Designing a nanobody against D-alanine--poly(phosphoribitol) ligase subunit 2

The target is D-alanine--poly(phosphoribitol) ligase subunit 2 from Solirubrobacterales. Its binding site combines a helical face, rich in nonpolar side chains, with neighboring loops that mix hydrophobic and acidic residues. All structures and changes in binding described here come from prediction, not from measurement.

Target sequence: MSGPQALEPIVGDLIREAIQVDVPAVDTDLIETGLLDSLALVTLITELEREFGFQLPLDDFDVERFRTVERIAAFVAEHRPEAEGSAA

Starting nanobody: EVQLVESGGGTVQPGGSLRLSCEVSGTEVEKSLGGWDRQAPGKQRELVATINNGGKINYADSVKGRFAISRDKDKNTVYLEMNNLKPEDTAVYYCDVIYFNYREGSWALSWGQGTQVTVSS

Co-folded model of the target and the binder:
Amino acid sequence: MSGPQALEPIVGDLIREAIQVDVPAVDTDLIETGLLDSLALVTLITELEREFGFQLPLDDFDVERFRTVERIAAFVAEHRPEAEGSAA
Amino acid sequence: EVQLVESGGGTVQPGGSLRLSCEVSGTEVEKSLGGWDRQAPGKQRELVATINNGGKINYADSVKGRFAISRDKDKNTVYLEMNNLKPEDTAVYYCDVIYFNYREGSWALSWGQGTQVTVSS
């Protein structure tokens, strides 16, 4: 199993660890539910870069890509440099 | 040191308009993700609007079509035009920037003291 859907559990776990939020579904809107404010956003960006080894391009940054776990996983799949998520 | 100073808040009737301003020093608004968050009494702070360094804009659904974010590079200022204001828009509004801190080697968030917006009859 490869591709963005394989990253969804990893992203969900990262959100739980980084901002102490359990997201109930992969399509839950993080902004409309109040789970993602600007502090949570910067924290999440930092942890995604660390976990997946890429640097976020601010001029291509689109907050809509971060509204759901599904969209974050797709964003990571497009931007990570080498390996699919490294499950231990 | 990055500093942000918000202004333009006040009390208005439902349907009214306000324009918030946020003067930024210590970083350039065109090199950061500019934004506004708000916090109503007893509620969590929520993201309202963002503008990235490429000019791409995003809004929370609750304000889409009523609020407009913009920036002025010459004045290093971010704005929020708020129209058709409703009682649920009552909150303290915080301007913020997300930028890369080269000294720390990491992303950082700075925000100001906030400006009160009250919508009441």
């Amino acid at each position: 199993m490869s591709g963005p859907q394989a990253l969804e559990p990893i992203v969900g776990d990262l959100i739980r660890e980084a901002i102490q939020v359990d997201v109930p579904a992969v399509d839950t809107d993080l902004i409309e539910t109040g789970l993602l404010d600007s502090l949570a956003l910067v924290t999440l960006i930092t942890e995604l870069e660390r976990e997946f080894g890429f640097q976020l391009p601010l001029d291509d940054f689109d907050v809509e890509r971060f509204r759901t776990v599904e969209r974050i996983a797709a964003f990571v799949a497009e931007h990570r440099p080498e390996a699919e998520g490294s499950a231990a | 040191e990055v500093q942000l100073v918000e202004s333009g808040g006040g009390t208005v009737q439902p349907g009214g308009s306000l324009r918030l301003s946020c003067e930024v020093s210590g970083t350039e608004v065109e090199k950061s993700l500019g934004g506004w968050d708000r916090q109503a009494p007893g509620k969590q702070r929520e993201l309202v609007a963002t503008i990235n360094n490429g000019g791409k804009i995003n809004y929370a659904d609750s304000v889409k079509g009523r609020f407009a974010i913009s920036r002025d590079k010459d004045k290093n200022t971010v704005y929020l035009e708020m129209n058709n204001l409703k009682p649920e828009d009552t909150a303290v509004y915080y301007c913020d920037v997300i930028y890369f801190n080269y000294r720390e080697g990491s992303w950082a968030l700075s925000w100001g003291q906030g400006t009160q917006v009250t919508v009441s009859s």

Numbering runs sequentially along each chain and follows no antibody scheme. Initially, the binder's CDR3 lies against the target's helical residues Ser38, Leu39, Leu41, Val42, Ile45 and Glu49, while CDR2 follows the target from Leu58 to Arg67. Each round makes replacements in the best design so far.

The first round combines G54N, N58S and F100W, and the variant ranks higher. The binder's Gly54 hardly reaches the target's Asp59, whereas Asn54 rests against it and hydrogen-bonds to its backbone. The binder's Ser58 exchanges a hydrogen bond to the target's Asp62 for one to Glu64, still touching Val63. The larger ring of the binder's Trp100 turns a glancing contact with the target's Gln55 into packing. Any of these could contribute, and all three are carried forward.

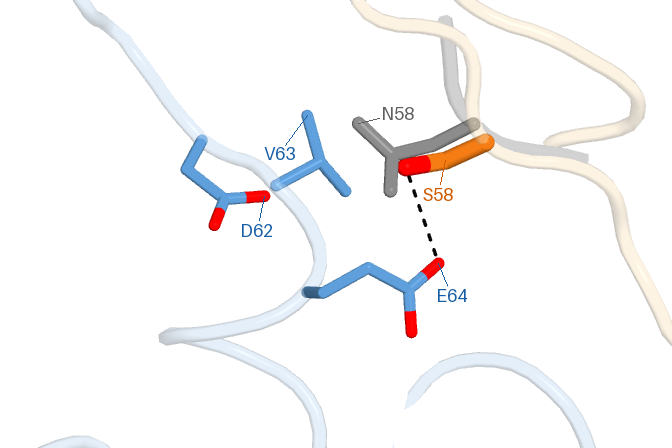
N58S beside the target's Asp62, Val63 and Glu64, with the old side chain in gray, the new one in orange and target residues in blue. Here and below, any dashes link polar atoms that lie close in one sampled model; the text follows the consensus of the predictions, so the two can differ.

With N52K, Y59F and W107Y, the design ranks lower. The binder's Lys52 adds contacts with the target's Asp59, but its neighbors Asn53 and Asn54 lose contacts there. Its Phe59 keeps the backbone bond to the target's Arg67. Its Tyr107 bonds to the backbone of the target's Leu56 and Leu58, giving up tryptophan's packing on Leu56 and hydrogen bond to Glu49. The smaller ring may span this surface less well, though its effect is not isolated.

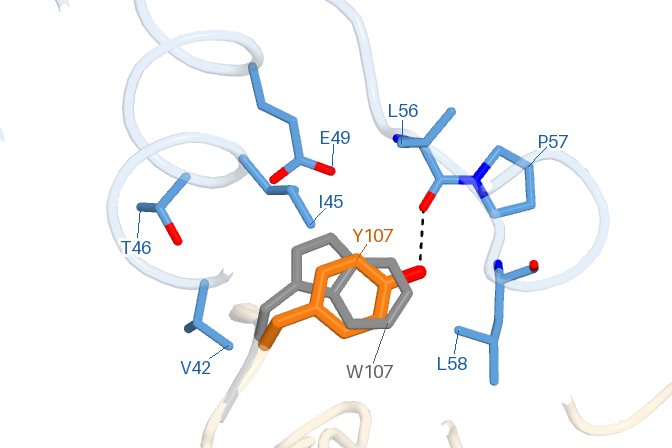
W107Y among target residues including Ile45, Glu49, Leu56 and Leu58.

E30I, Y102L and L109P together are strongly disfavored by the calculation. Binder positions 30 and 102 have no stable target contact before or after. The binder's Leu109, however, covers the target's Ser38, Leu39 and Val42, and proline retains only Val42, while the binder's Trp107 leaves the target's Ile45. Lost hydrophobic cover is the likeliest cause, perhaps compounded by proline's constraint on the backbone.

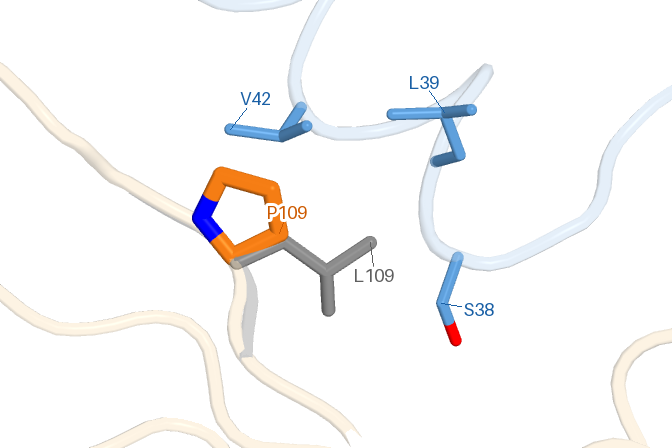
L109P facing the target's Ser38, Leu39 and Val42.

S32G alone leaves the ranking essentially unchanged. Neither serine nor glycine at this CDR1 position holds a contact with the target, so serine stays.

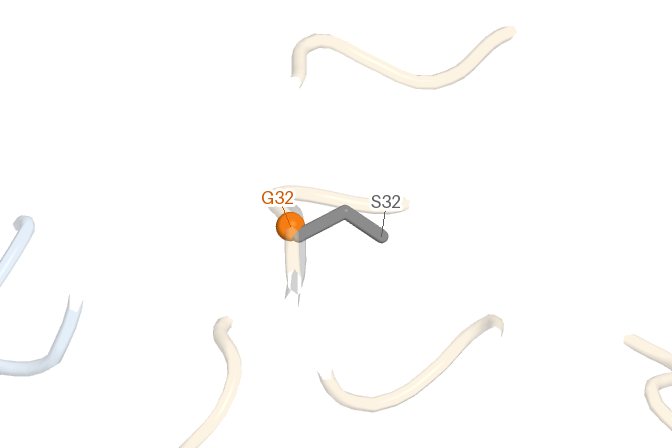
S32G, with no target residue near enough to be drawn.

The next round, E30R, also ranks about level. Reversing a charge might seem useful near an acidic target, but neither side chain engages it steadily. A new contact between the binder's Trp107 and the target's Phe61 brings no evident benefit, and the replacement is not kept.

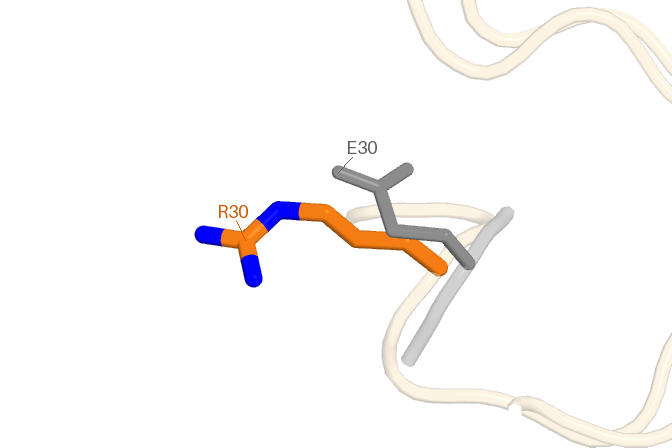
E30R, with no target residue within drawing distance.

For Y59T, the calculation shows no real preference. This binder position bonds to the target's Arg67 through its backbone, which threonine can do as well as tyrosine. The ring appears dispensable, but removing it gains nothing.

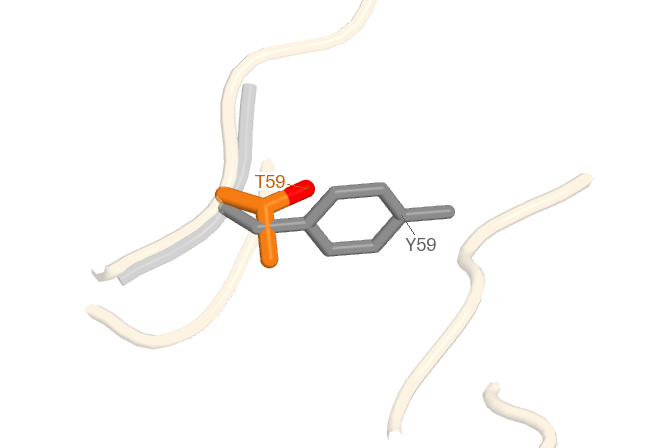
Y59T, shown without target residues because none is close enough.

Combining N53T, I98D and Y102W gives a design that ranks far lower. No reliable pose emerges, so its contacts cannot be described. Beforehand, the binder's Asn53 lies against the target's Leu58 and Asp59, its Ile98 against the target's Leu41 and Val42, and its Tyr102 has no steady partner. Burying aspartate against nonpolar residues is costly, which makes I98D a plausible but unproven cause.

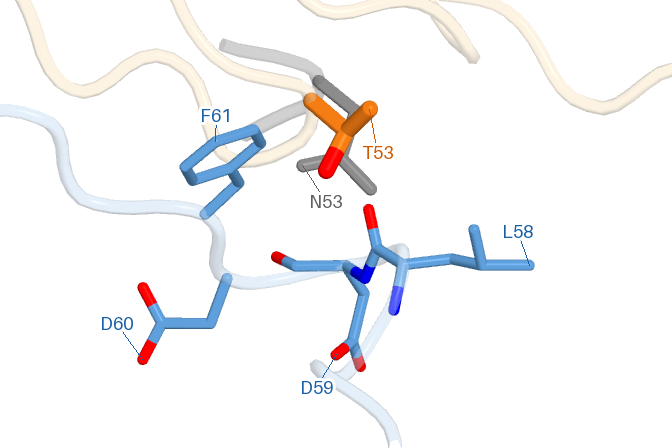
N53T, with the variant laid onto the earlier design's pose, near the target's Leu58, Asp59, Asp60 and Phe61.

L33F, N53D and I98T produce little change in rank. The binder's Phe33 keeps the target's Phe61 and trades Val63 for Leu41. Its Asp53 keeps the target's Leu58 but leaves Asp59, and its Thr98 holds the target's Val42 but releases Leu41. Threonine retains isoleucine's branched shape, and the phenylalanine may compensate by covering the vacated leucine. The best design so far is unchanged.

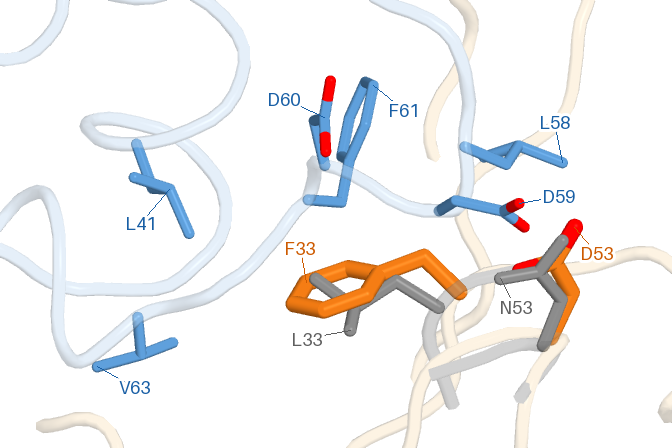
L33F and N53D near target residues including Leu41, Leu58, Asp59, Phe61 and Val63.

The calculation heavily disfavors the combination of E30R, S58N and L109A. The binder's Arg30 again finds no partner. Restoring asparagine at binder position 58 loses the packing on the target's Val63 and the hydrogen bond to Glu64. The binder's Ala109, like proline earlier, reaches the target's Val42 but neither Ser38 nor Leu39. Since E30R alone is neutral, the other two replacements probably account for the fall.

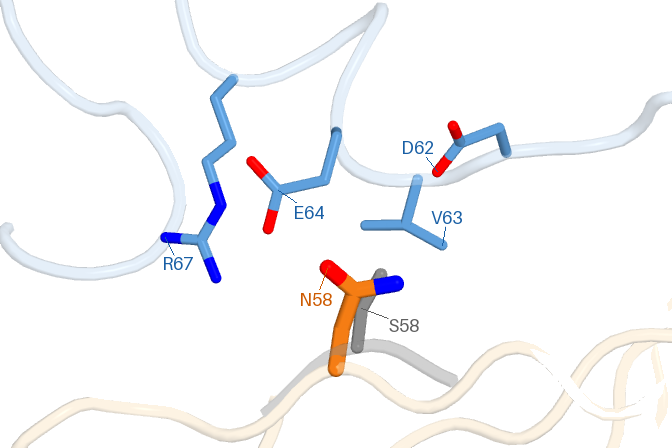
S58N beside the target's Asp62, Val63, Glu64 and Arg67.

A variant bearing N53K, Y59H and I98F ranks lower. The binder's Lys53 and His59 preserve the existing contacts, with no salt bridge from the lysine. Its Phe98 shifts from the target's Leu41 toward Ile45 while keeping Val42, and the binder's Trp107 loses that same Ile45. The bulky ring may be displacing a useful neighbor.

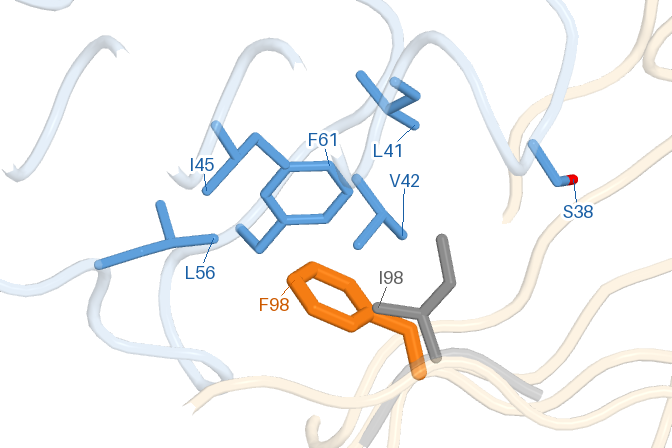
I98F among target residues including Leu41, Val42 and Ile45.

When L33W, Y59E and L109N are made together, the design ranks much lower. The binder's Trp33 gains a hydrogen bond to the backbone of the target's Phe61 but loses Val63, and its Glu59 maintains the backbone bond to the target's Arg67. Its Asn109 touches only the target's Val42. Proline, alanine and asparagine at this position all uncover the target's Ser38 and Leu39, and all accompany large declines. That pattern points to leucine's value, although other replacements are present each time.

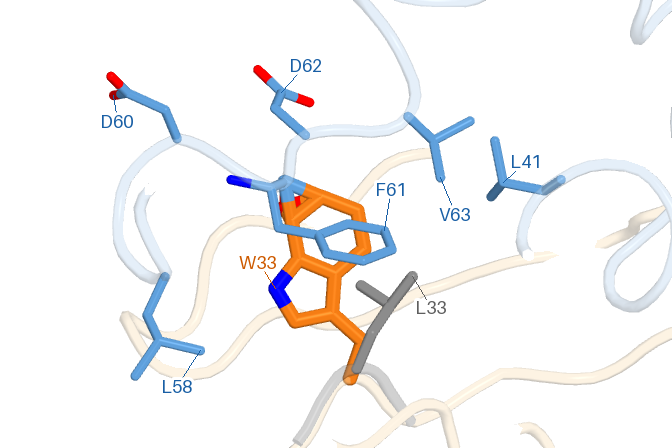
L33W near target residues including Leu41, Phe61 and Val63.

K56R neither raises nor lowers the rank appreciably. Arginine lies against the target's Asp62, which the binder's lysine only grazes, but forms no salt bridge. Such an exposed contact may be worth little, and lysine remains.

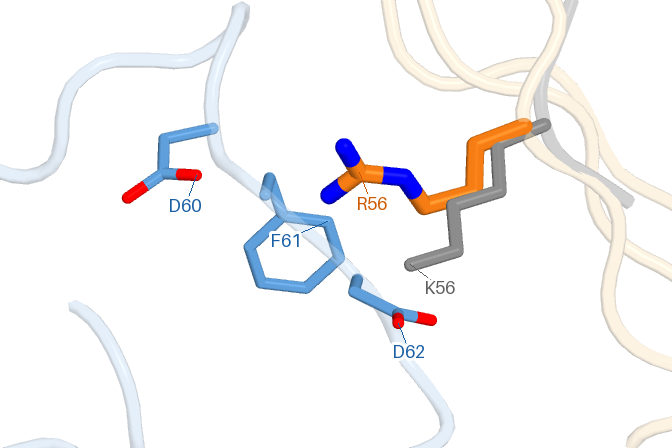
K56R beside the target's Asp60, Phe61 and Asp62.

The set E30R, K31I and D96Q is favored by the calculation. The binder's Arg30 now forms a salt bridge with the target's Asp59, while its Ile31, like the lysine before it, makes no steady contact. Its Gln96 keeps the hydrogen bond to the target's Ser38, adds packing there and removes a negative charge facing an acidic protein. The binder's Ser32, Asn52 and Asn54 also gain contacts with the target's Leu58, Asp60 and Asp59, respectively. Because E30R alone is neutral, its salt bridge seems to depend on the accompanying changes. All three are carried forward.

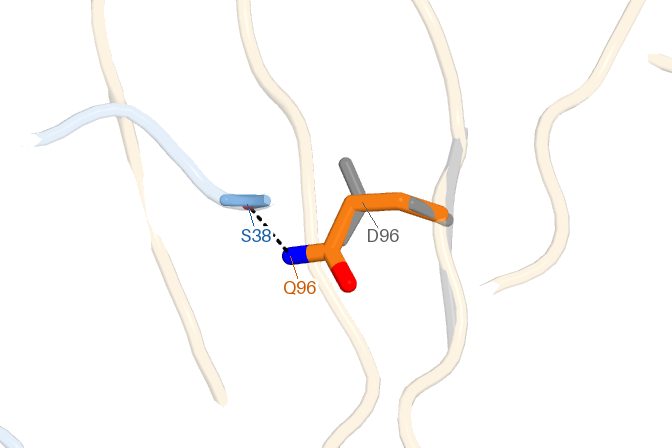
D96Q next to the target's Ser38.

Adding S106R leaves the design ranked much as before. Neither residue engages the target, and although the adjacent Trp107 of the binder picks up the target's Phe61, the replacement is not retained. Positive charge without a partner appears to offer little.

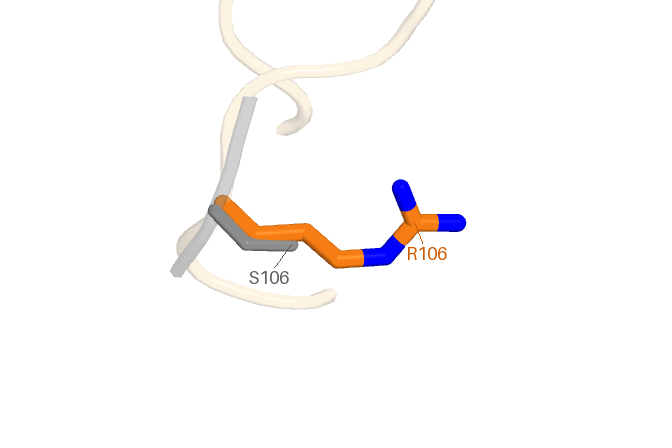
S106R, with no target residue near enough to appear.

N52P, N53R and S58D yield a variant that ranks lower. The binder's Pro52 still touches the target's Phe61 but loses asparagine's hydrogen bonds to that residue's backbone and to Asp60. Its Arg53 forms a salt bridge with the target's Asp59. Its Asp58 forms another with the target's Arg67, but replaces a hydrogen bond to Glu64 with an approach between like charges. The new salt bridges apparently fail to offset the lost bonds and the repulsion.

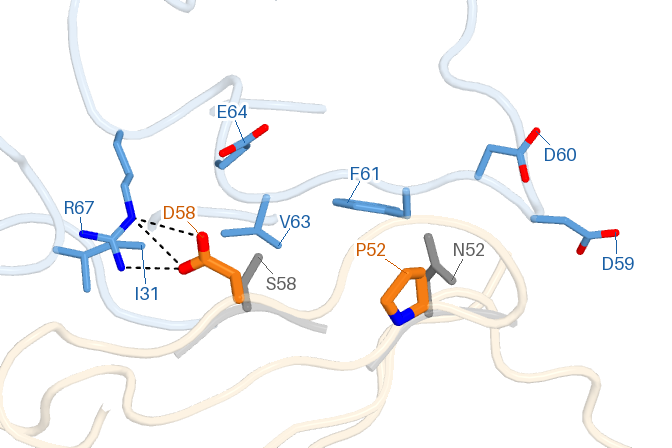
S58D and N52P near target residues including Asp60, Phe61, Val63, Glu64 and Arg67.

With A108G as the only replacement, the design ranks higher. Alanine and glycine both merely brush the target's Val42, so direct contact does not explain the gain. Elsewhere, the binder's Arg30, Ser32 and Asn54 gain contacts with the target's Leu58, Phe61 and Asp60, respectively. The binder's Asp37 no longer sits close to the like-charged Asp37 of the target, although some nearby framework contacts are lost too. Glycine's flexibility may let the binder settle differently, and this becomes the best design so far.

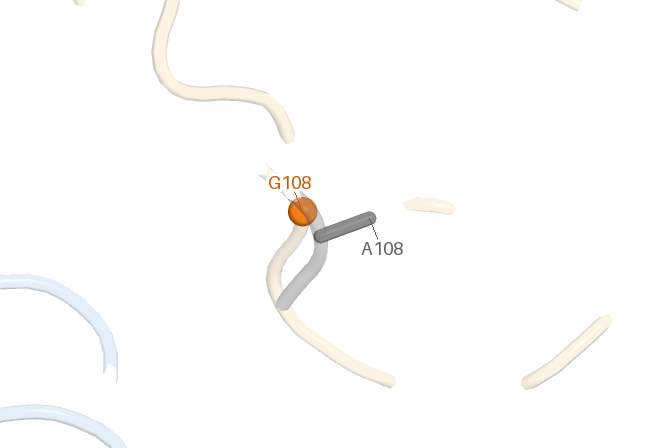
A108G, with no target residue close enough to be shown.

I98N, made alone, is strongly disfavored. The binder's Ile98 sits against the target's Leu41 and Val42, whereas asparagine only skims them. The binder's Ser32 and Trp107 also lose the target's Phe61, and new contacts from its Trp107 and Leu109 to the target's Val42 do not compensate. A polar amide probably suits this nonpolar patch poorly. Threonine's earlier tolerance may reflect its methyl group and branching, or help from L33F.

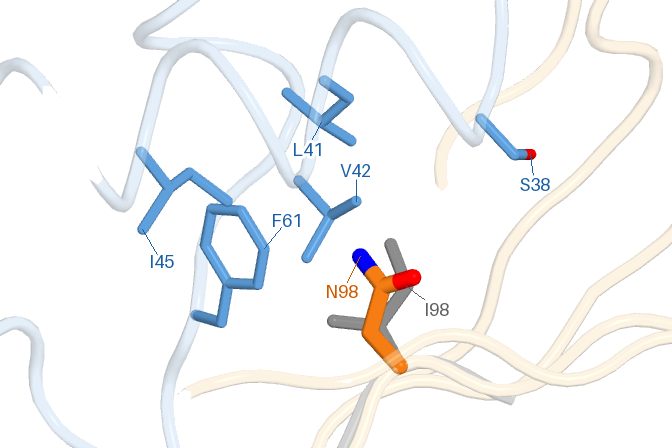
I98N facing the target's Ser38, Leu41, Val42, Ile45 and Phe61.

The best design overall carries E30R, K31I, G54N, N58S, D96Q, F100W and A108G. It ranks far higher than the starting nanobody, and its interface is predicted with confidence.

Final nanobody: EVQLVESGGGTVQPGGSLRLSCEVSGTEVRISLGGWDRQAPGKQRELVATINNNGKISYADSVKGRFAISRDKDKNTVYLEMNNLKPEDTAVYYCQVIYWNYREGSWGLSWGQGTQVTVSS

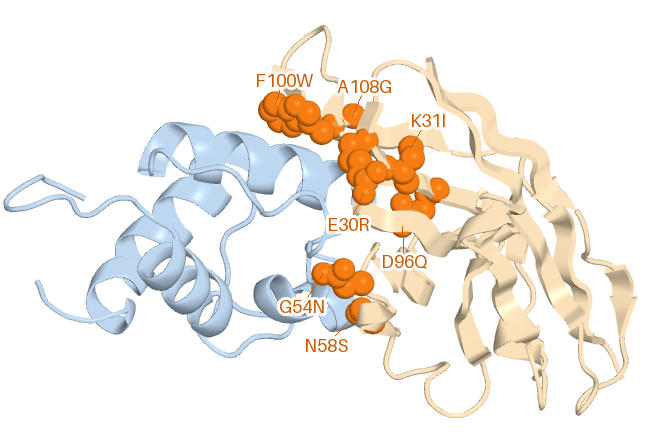
The whole final complex, with the target in pale blue, the binder in pale orange and side chains that differ from the start as orange spheres.

Against this target, the predictions favor a hydrophobic center supplied mainly by CDR3. The binder's Ile98 covers the target's Leu41 and Val42, its Leu109 covers the target's Ser38 and Leu39, and its Trp107 spans the target's Ile45, Leu58 and Phe61 while bonding to Glu49. The evidence is most direct for a branched, largely nonpolar side chain at binder position 98. Beside this center, the binder's Leu33 meets the target's Phe61 and Val63, and its Trp100 meets the target's Gln55 and Leu58. Glycine is favored at binder position 108, apparently for indirect reasons.

Along the target's acidic stretch from Asp59 to Glu64, the favored designs use neutral hydrogen-bonding residues, with asparagine at binder positions 52 to 54 and serine at 58, flanked by Arg30 and Lys56 in salt bridges. Binder position 59 contributes through its backbone and appears permissive. The predictions argue against an amide, acid or bulky ring at binder position 98, against shortening Leu109 or making it polar, and more tentatively against replacing Asn52 or Trp107 or placing an acid beside the target's Glu64. Positive charge added without a partner brings no predicted gain in binding.